A histidine, set beside a lysine in a loop flanked by glycines, marks this site on a DUF4440 domain-containing protein from Bacteroidota. The binder is a nanobody, and both chains are numbered sequentially rather than by an antibody scheme. All structures and binding outcomes here are computational estimates, and none has been measured.

Target: MRFVLYLILLTAPLTALRAQQPETAIKALLEQQIKGWNQGNLETFMQTYWQSDSLVFIGKHGPTYGWQKTLDRYKQSYPDTAAMGKLNFNLLEIRPLSSEVYFVVGKWHLQRTAGDMEGHFTLIIKKIKGAWKIIADHSS

Starting nanobody: EVQLQASGGGLVQAGGSLRLSCAASRSISDFKILGWYRQAPGKQRELVASINRGGKTKYPDSVKGRFAISRDNAENTVYLQMNSLKPEDTAVYYCNTDEGFPSSFWGQGTQVTVSS

In silico complex, binder last:
């Protein structure tokens, strides 16, 4: 007489993935931003930003405050795909400031028939209502 | 901010010439790239000429040898000399300055019409 008991599989939470998830999510956010730009879609590009009047974007001529004002400025500067060209990033540093706030340093490159351009940026990226958003951007 | 005023468009017969001007509201010596673009009805805007800070120029094959971009830093003005004009050059022409992403500025267009 032999009874074989099948072992019930114990499910354990995958806590190890939590330690890698913020950096992976931030890279995915920035890839979404590049994809939106390269498809000529400024609305998709802007979805990576915090949709708030408190968003700050700093360019060469100073800060722009607010998500809508930042979008409007991008539309004025880049009215079509000839103006937009193709964007790429080289991420130099992805630094946690807390579990929900990251500081990012990167290099941008814009490929256009008029001539290539490049520069740098810093970002503050914060987890807001379960989604990572850019809350401050200084690009030069 | 930079304001750009494009002028010098008009009606010209095929084989003729025009010179477009783009006056900037501040010094053009700091701009990384200065350019002229054109857009014909129902078509995408396309580069016609560019000049960088170092004076290097770029032209698409469709206008190379016929068009010349130049700059006058003392007058804060960018020029497009258009020679041997063809009906297919008919478009609205726009000047552009670029100080580095995302600081790109556009003038209002000037119409060029080339009759056969």
């Amino acid at each position: 007489m032999r009874f074989v008991l099948y072992l019930i599989l114990l499910t354990a939470p995958l806590t190890a993935l939590r330690a890698q998830q913020p950096e992976t999510a931030i890279k995915a956010l920035l890839e979404q931003q590049i994809k939106g730009w390269n498809q000529g879609n400024l609305e998709t590009f802007m979805q990576t930003y915090w949709q708030s009047d408190s968003l700050v974007f700093i360019g060469k001529h100073g800060p722009t405050y607010g998500w809508q004002k930042t979008l409007d400025r991008y539309k004025q500067s880049y009215p079509d795909t000839a103006a937009m060209g193709k964007l790429n990033f080289n991420l130099l540093e992805i630094r946690p400031l807390s579990s929900e706030v990251y500081f990012v340093v990167g290099k941008w490159h814009l490929q256009r028939t008029a001539g290539d351009m490049e520069g740098h940026f810093t970002l503050i990226i914060k987890k807001i209502k379960g989604a990572w958003k850019i809350i401050a951007d200084h690009s030069s | 901010e930079v304001q750009l005023q494009a002028s010098g468009g008009g009606l010209v017969q095929a084989g003729g010439s025009l010179r477009l001007s783009c006056a900037a509201s501040r010094s053009i010596s700091d701009f990384k790239i200065l350019g002229w673009y054109r857009q014909a009805p129902g078509k995408q805007r396309e580069l016609v000429a560019s000049i960088n800070r170092g004076g290097k120029t770029k032209y698409p094959d469709s206008v190379k040898g016929r068009f010349a971009i130049s700059r006058d830093n003392a007058e804060n003005t960018v020029y497009l000399q258009m020679n041997s004009l063809k009906p297919e050059d008919t478009a609205v022409y726009y000047c552009n300055t670029d100080e580095g992403f995302p600081s790109s500025f556009w003038g209002q267009g000037t119409q060029v019409t080339v009759s056969s």

In the starting model, the nanobody's CDR3 reaches the target's Lys60 and His61, an aromatic cluster of Trp37, Tyr74, Tyr78 and Trp108, and the helix carrying Ser77. CDR1, CDR2 and the framework meet the target loop around Ala114, and framework residues also reach the loop around Asp80. Each step mutates the baseline, the best nanobody so far.

Problem: What does F101N do in CDR3?

Solution: It comes out behind in the prediction, and the baseline stands. Phe101 lies against the target's Trp37, Tyr74, Tyr78 and Trp108. Asparagine hydrogen-bonds to Tyr74 and still meets Trp108, but loses Trp37 and Tyr78. A small polar amide probably cannot replace a large hydrophobic surface among these rings.

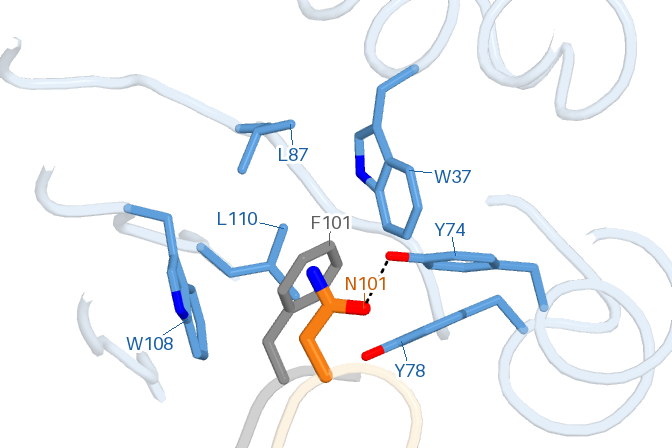
F101N near the target's Trp37, Tyr74, Tyr78 and Trp108, with the old side chain gray, the new one orange and target residues blue. Dashes in these pictures mark polar contacts in a single prediction; the text follows the consensus of the predictions, so the two can differ.

Problem: How do F101M, P102M and S103Y fare together in CDR3?

Solution: Computed binding goes up, and all three enter the baseline. Met101 keeps the target's Trp37 and Trp108, trades Tyr74 for Leu87, and hydrogen-bonds through its backbone to Tyr78. Met102 retains proline's contacts with the target's Phe57, Tyr74 and Ser77, adding Thr70 and Arg73. Where Ser103 only skimmed the surface, tyrosine rests along the target's Gly59, Lys60 and His61, hydrogen-bonding to that loop's backbone. Fuller coverage plausibly helps, though no single mutation can take the credit.

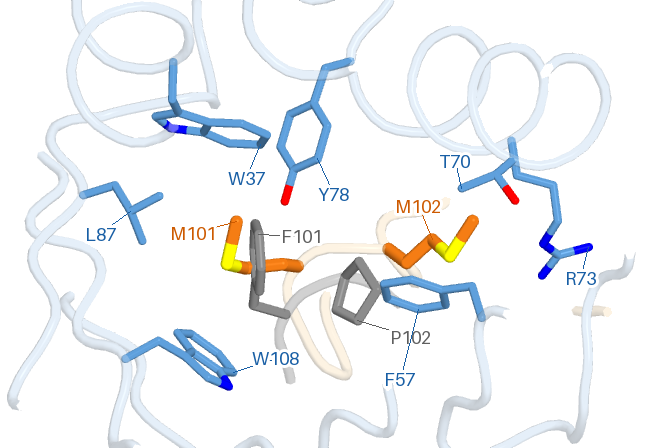
F101M and P102M among the target's Trp37, Phe57, Arg73, Leu87 and Trp108.

Problem: What follows from M102I in CDR3?

Solution: The prediction is about level, so Met102 stays. Isoleucine loses the target's Thr70 but keeps Phe57, Arg73, Tyr74 and the backbone hydrogen bond to Ser77. Either a flexible or a branched hydrophobic side chain seems to serve here.

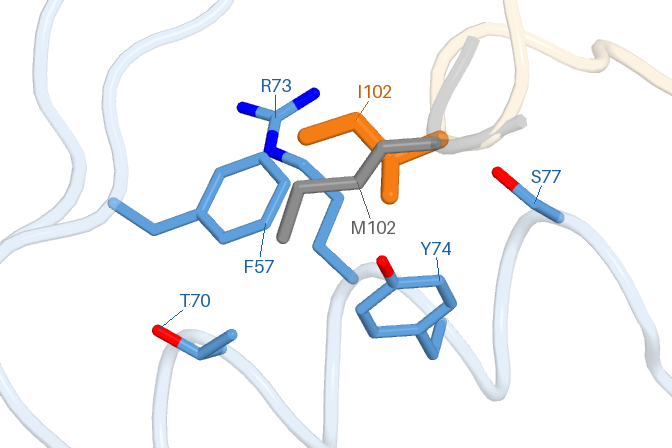
M102I beside the target's Phe57, Thr70, Arg73 and Tyr74.

Problem: What happens with R26G and I33L in CDR1, plus S50A in CDR2?

Solution: The result is a large predicted loss, and none is kept. Position 26 gives up a faint contact with the target's His61, while Leu33 meets the target's Ala114 and Gly115 just as isoleucine does. Ala50 still touches Ala114 but lacks the hydroxyl that bonds serine to its backbone. Met101 in the nanobody also loses its backbone bond to the target's Tyr78. The missing hydroxyl is a reasonable suspect, but this step does not isolate it.

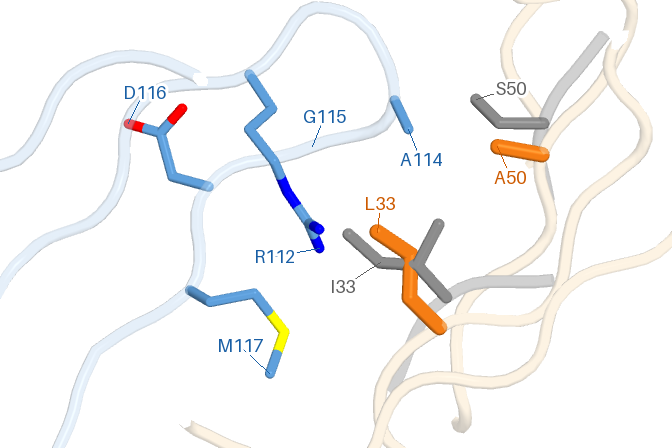
I33L and S50A by the target's Ala114, Gly115 and Met117.

Problem: Where do K58A in CDR2 and Y103K and S104G in CDR3 leave the design?

Solution: It is a poorer predicted binder, so the baseline holds. Position 58 is only marginally in contact with the target either way. Lys103 stays against the target's Gly59 and Lys60 but loses His61 and tyrosine's hydrogen bonds, and it brings a positive charge near Lys60. Gly104 preserves the backbone bond to the target's Ser77 but no longer nestles against it. Any of these changes could contribute.

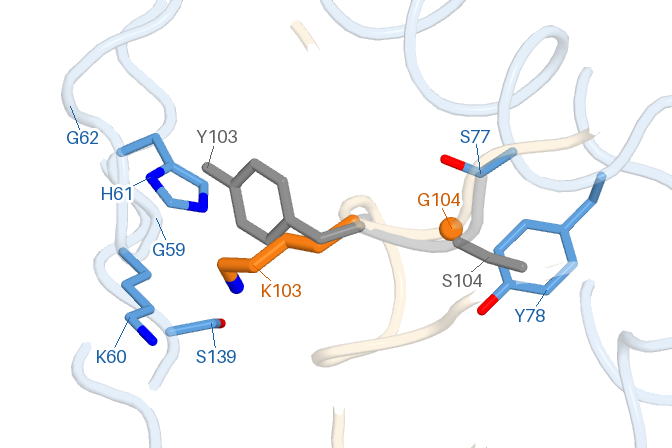
Y103K and S104G near the target's Gly59, Lys60, His61 and Ser77.

Problem: What is the effect of I33T in CDR1 with E99S and F105L in CDR3?

Solution: Computed binding goes down sharply, and the mutations are dropped. The variant cannot be placed reliably on the target, so its contacts are unknown. In the baseline, Ile33 meets the target's Ala114 and Gly115, Glu99 forms a salt bridge with Lys60 and a hydrogen bond to His61, and Phe105 merely grazes His61. Removing the glutamate's charge may be costly, but the other mutations could share the blame.

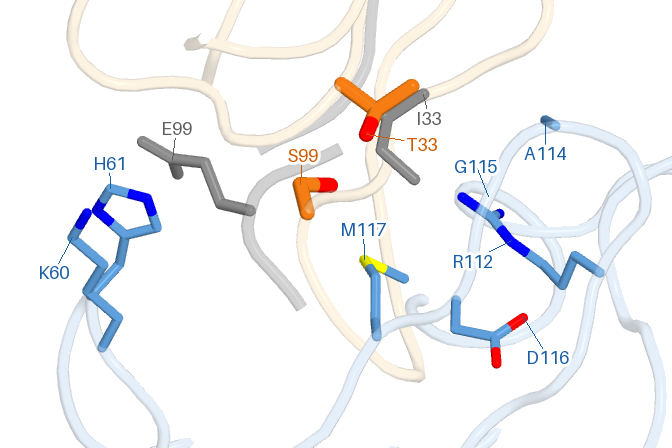
I33T and E99S laid onto the baseline's pose, near the target's Lys60, His61, Ala114 and Gly115.

Problem: How does S104Y perform in CDR3?

Solution: This variant comes out behind in the prediction, and Ser104 remains. Tyrosine keeps serine's hold on the target's Ser77 and adds Tyr78, Ala83 and Arg112. However, the nanobody's Arg45 loses its salt bridge to the target's Asp80 and its contact with Ala82, while the nanobody's Trp106 leaves Ala83. The ring apparently makes room for itself at the expense of the framework's contacts.

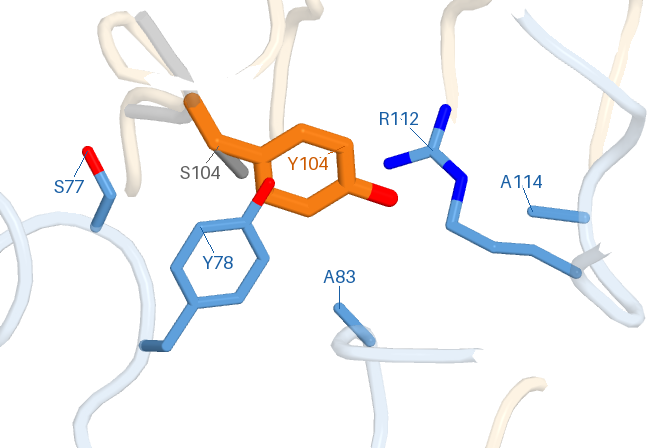
S104Y among the target's Ser77, Tyr78, Ala83 and Arg112.

Problem: What does S50Y do in CDR2?

Solution: It gives a large predicted loss and is discarded. Ser50 sits against the target's Ala114 and hydrogen-bonds to its backbone, whereas the tyrosine variant yields no dependable model of the complex. Tyrosine also has a hydroxyl, but at the end of a bulky ring that probably cannot fit so close to this loop.

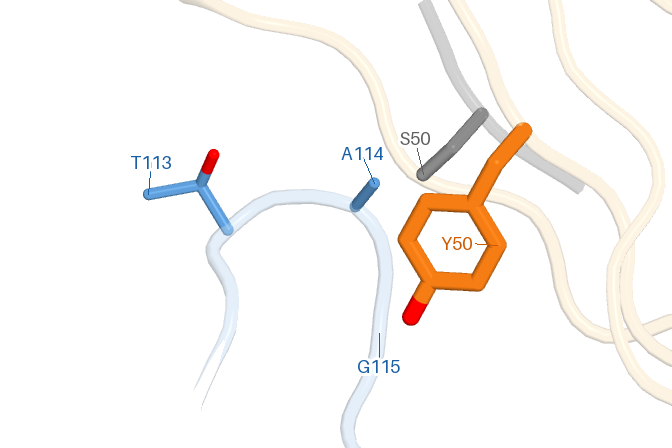
S50Y beside the target's Thr113, Ala114 and Gly115.

Problem: How does the design respond to R26Y in CDR1?

Solution: Computed binding hardly moves, so Arg26 stays. Tyrosine leans on the target's His61, which arginine only brushes, while the nanobody's Tyr103 loses its packing with the target's Lys60. The added contact at this edge of the interface seems to offer no net benefit.

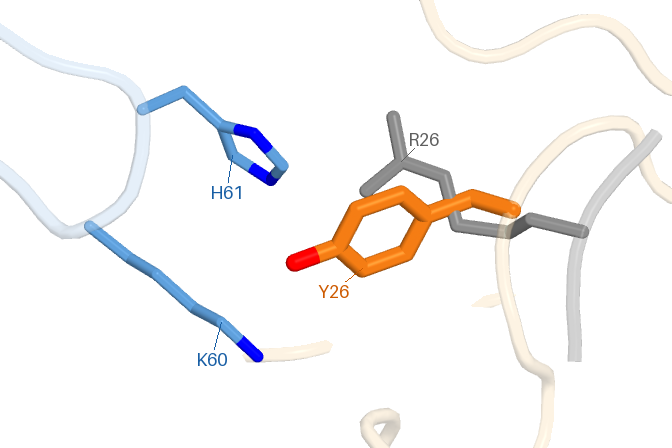
R26Y near the target's Lys60 and His61.

Problem: What comes of D98E in CDR3?

Solution: It brings a predicted gain, and Glu98 joins the baseline. Both acids form a salt bridge with the target's Arg112 and touch Met117, and elsewhere the nanobody's Tyr103 loses a bond to the target's Gly59. These contacts do not explain the gain. Glutamate's extra methylene may allow a more comfortable reach to the arginine.

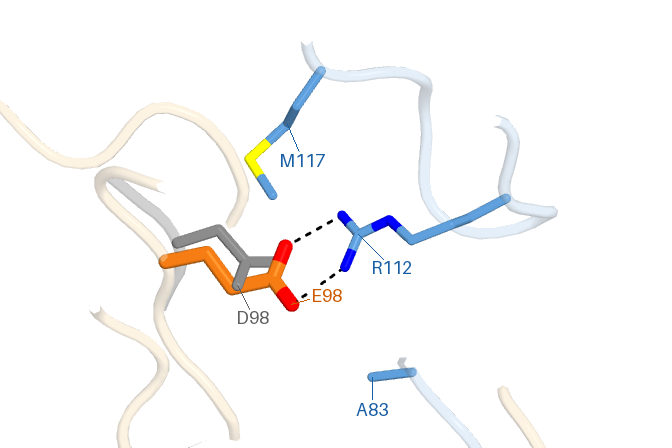
D98E with the target's Ala83, Arg112 and Met117.

Problem: What does K58N mean for the design, in CDR2?

Solution: The prediction is essentially unchanged, and Lys58 is retained. Both side chains hover at the fringe of the target's Thr113, Ala114 and Gly115, which suggests that the positive charge contributes little here.

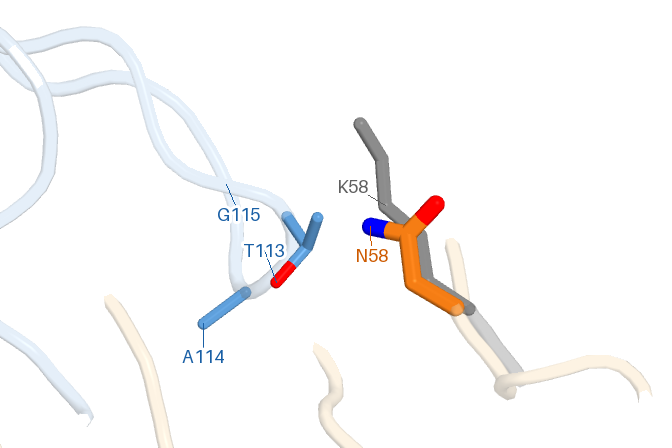
K58N near the target's Thr113, Ala114 and Gly115.

Problem: How does G100S fare in CDR3?

Solution: The variant is a better predicted binder and becomes the baseline. Serine, like glycine, makes only glancing contact with the target's Tyr78 and Met117, so direct contacts do not account for the result. Nearby, the nanobody's Glu99 settles against the target's Lys60 as Tyr103 withdraws from it, and Ser104 gains a backbone bond to the target's Arg73. Serine may subtly reshape or steady the loop.

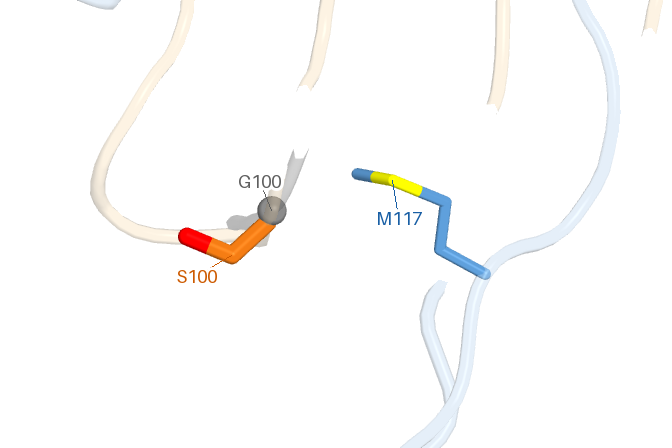
G100S near the target's Met117.

Problem: What happens with I33V in CDR1?

Solution: There is no clear predicted gain or loss, and Ile33 stays. Isoleucine touches the target's Gly115 in this baseline, while the shorter valine touches Ala114. One modest contact with the loop appears to be as good as the other.

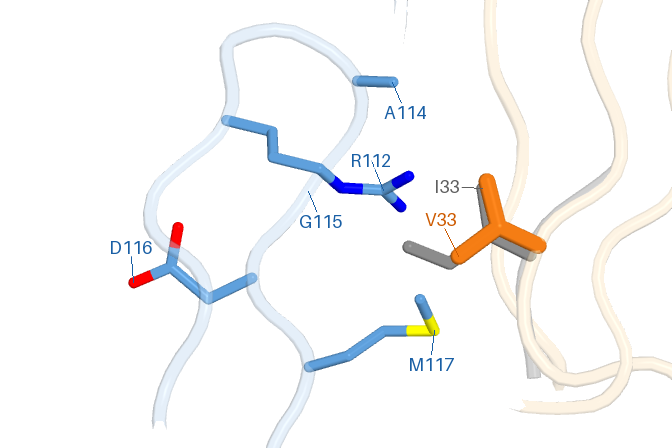
I33V beside the target's Ala114 and Gly115.

Problem: What happens with I33F at the same position?

Solution: Computed binding stays about the same, leaving the baseline in place. Phenylalanine spreads beyond the target's Gly115 to Ala114, Asp116 and Met117, but the nanobody's Glu98 loses its contact with Met117. Taken with valine, this suggests that the position accepts hydrophobic side chains of quite different sizes without rewarding bulk.

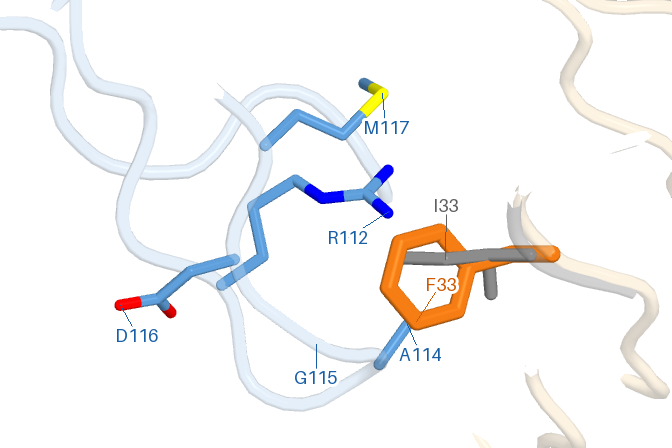
I33F along the target's Ala114, Gly115, Asp116 and Met117.

Problem: What is the effect of S104A in CDR3?

Solution: The two designs are roughly tied in the prediction, so Ser104 is kept. Alanine preserves the contact with the target's Ser77 and the hydrogen bonds to Arg73 and Ser77. Those bonds come from the nanobody's backbone, which is probably why the hydroxyl is dispensable.

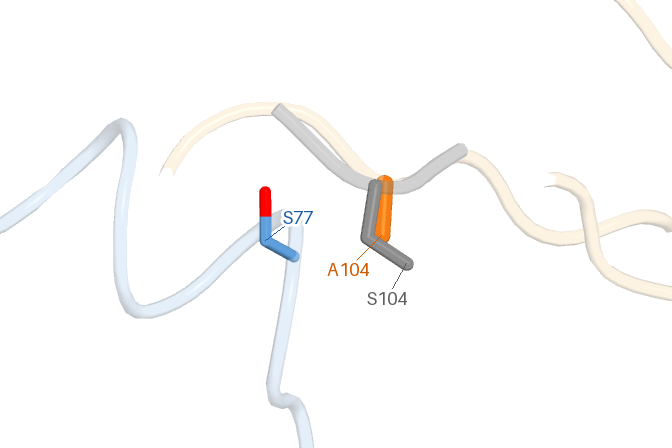
S104A next to the target's Ser77.

Problem: What does Y103K do on its own in CDR3?

Solution: It comes out far behind in the prediction, and Tyr103 remains. Tyrosine spans the target's Gly59, His61 and Arg73, while lysine keeps only His61. The target's Arg73 also loses its salt bridge with the nanobody's Glu1 and its bond to Ser104. A broad neutral ring likely suits this patch better than a positive charge near Lys60 and Arg73, which may also explain part of the earlier predicted loss involving Y103K.

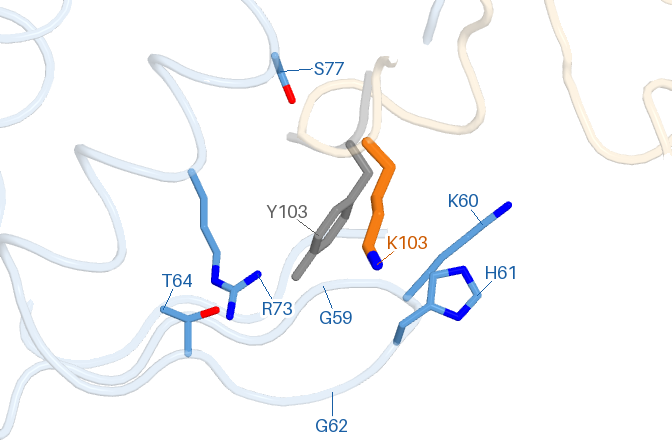
Y103K among the target's Gly59, Lys60, His61 and Arg73.

Problem: How do K58T in CDR2 and S100T and S104D in CDR3 work together?

Solution: Computed binding goes down, and none is carried forward. Thr58 loses lysine's contact with the target's Gly115, and Thr100, like serine, has only faint contacts. Asp104 keeps the target's Ser77, adds Tyr78 and forms a salt bridge with Arg112, but gives up the backbone bond to Arg73. Since the nanobody's Glu98 already pairs with Arg112, another acid may crowd it with negative charge, though the mutations cannot be judged separately.

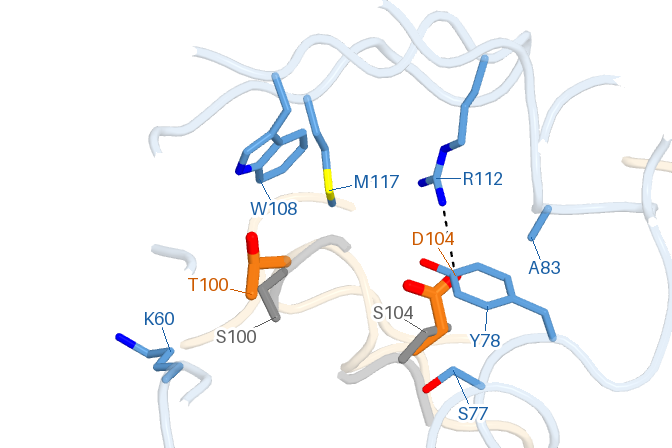
S104D and S100T near the target's Ser77, Tyr78, Arg112 and Met117.

The best design overall carries D98E, G100S, F101M, P102M and S103Y, all in CDR3. It is a far better predicted binder than the starting nanobody, and its interface is modelled with confidence.

Final nanobody: EVQLQASGGGLVQAGGSLRLSCAASRSISDFKILGWYRQAPGKQRELVASINRGGKTKYPDSVKGRFAISRDNAENTVYLQMNSLKPEDTAVYYCNTEESMMYSFWGQGTQVTVSS

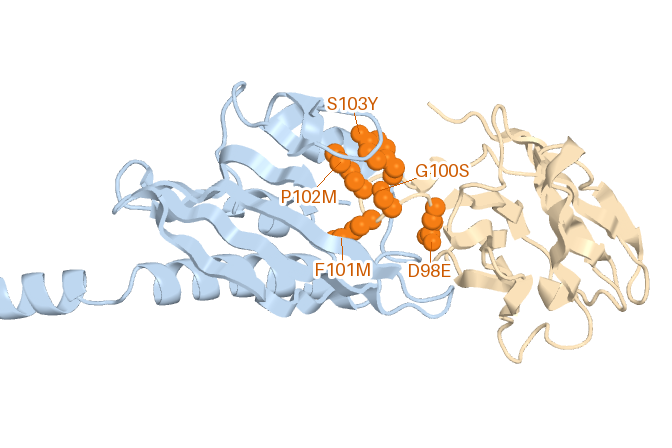
The whole final complex, with the target pale blue, the nanobody pale orange and the side chains that differ from the start as orange spheres.

Against this target, the predictions favor a CDR3 with a hydrophobic center. Met101 fits among the target's Trp37, Phe45, Leu87 and Trp108, and methionine or isoleucine at 102 covers Phe57, Arg73 and Tyr74. Tyrosine is favored at 103, across the target's Gly59, His61 and Arg73. Just before these residues, the predictions prefer glutamate at 98, facing the target's Arg112, and serine over glycine at 100. Glu99 pairs with the target's Lys60 and His61, though it was never mutated alone.

The predictions also favor small side chains where the nanobody comes close to the target's helix or loop: serine or alanine at 104, whose backbone bonds to Arg73 and Ser77, and serine at 50, beside Ala114. The framework's Arg45 and Trp106 complete the modelled interface at the target's Asp80, Ser77 and Pro79. Nanobody positions 26, 33 and 58 tolerate the single mutations tried. The changes to avoid are a small polar residue at 101, a positive charge at 103, and a bulky ring at 50 or 104.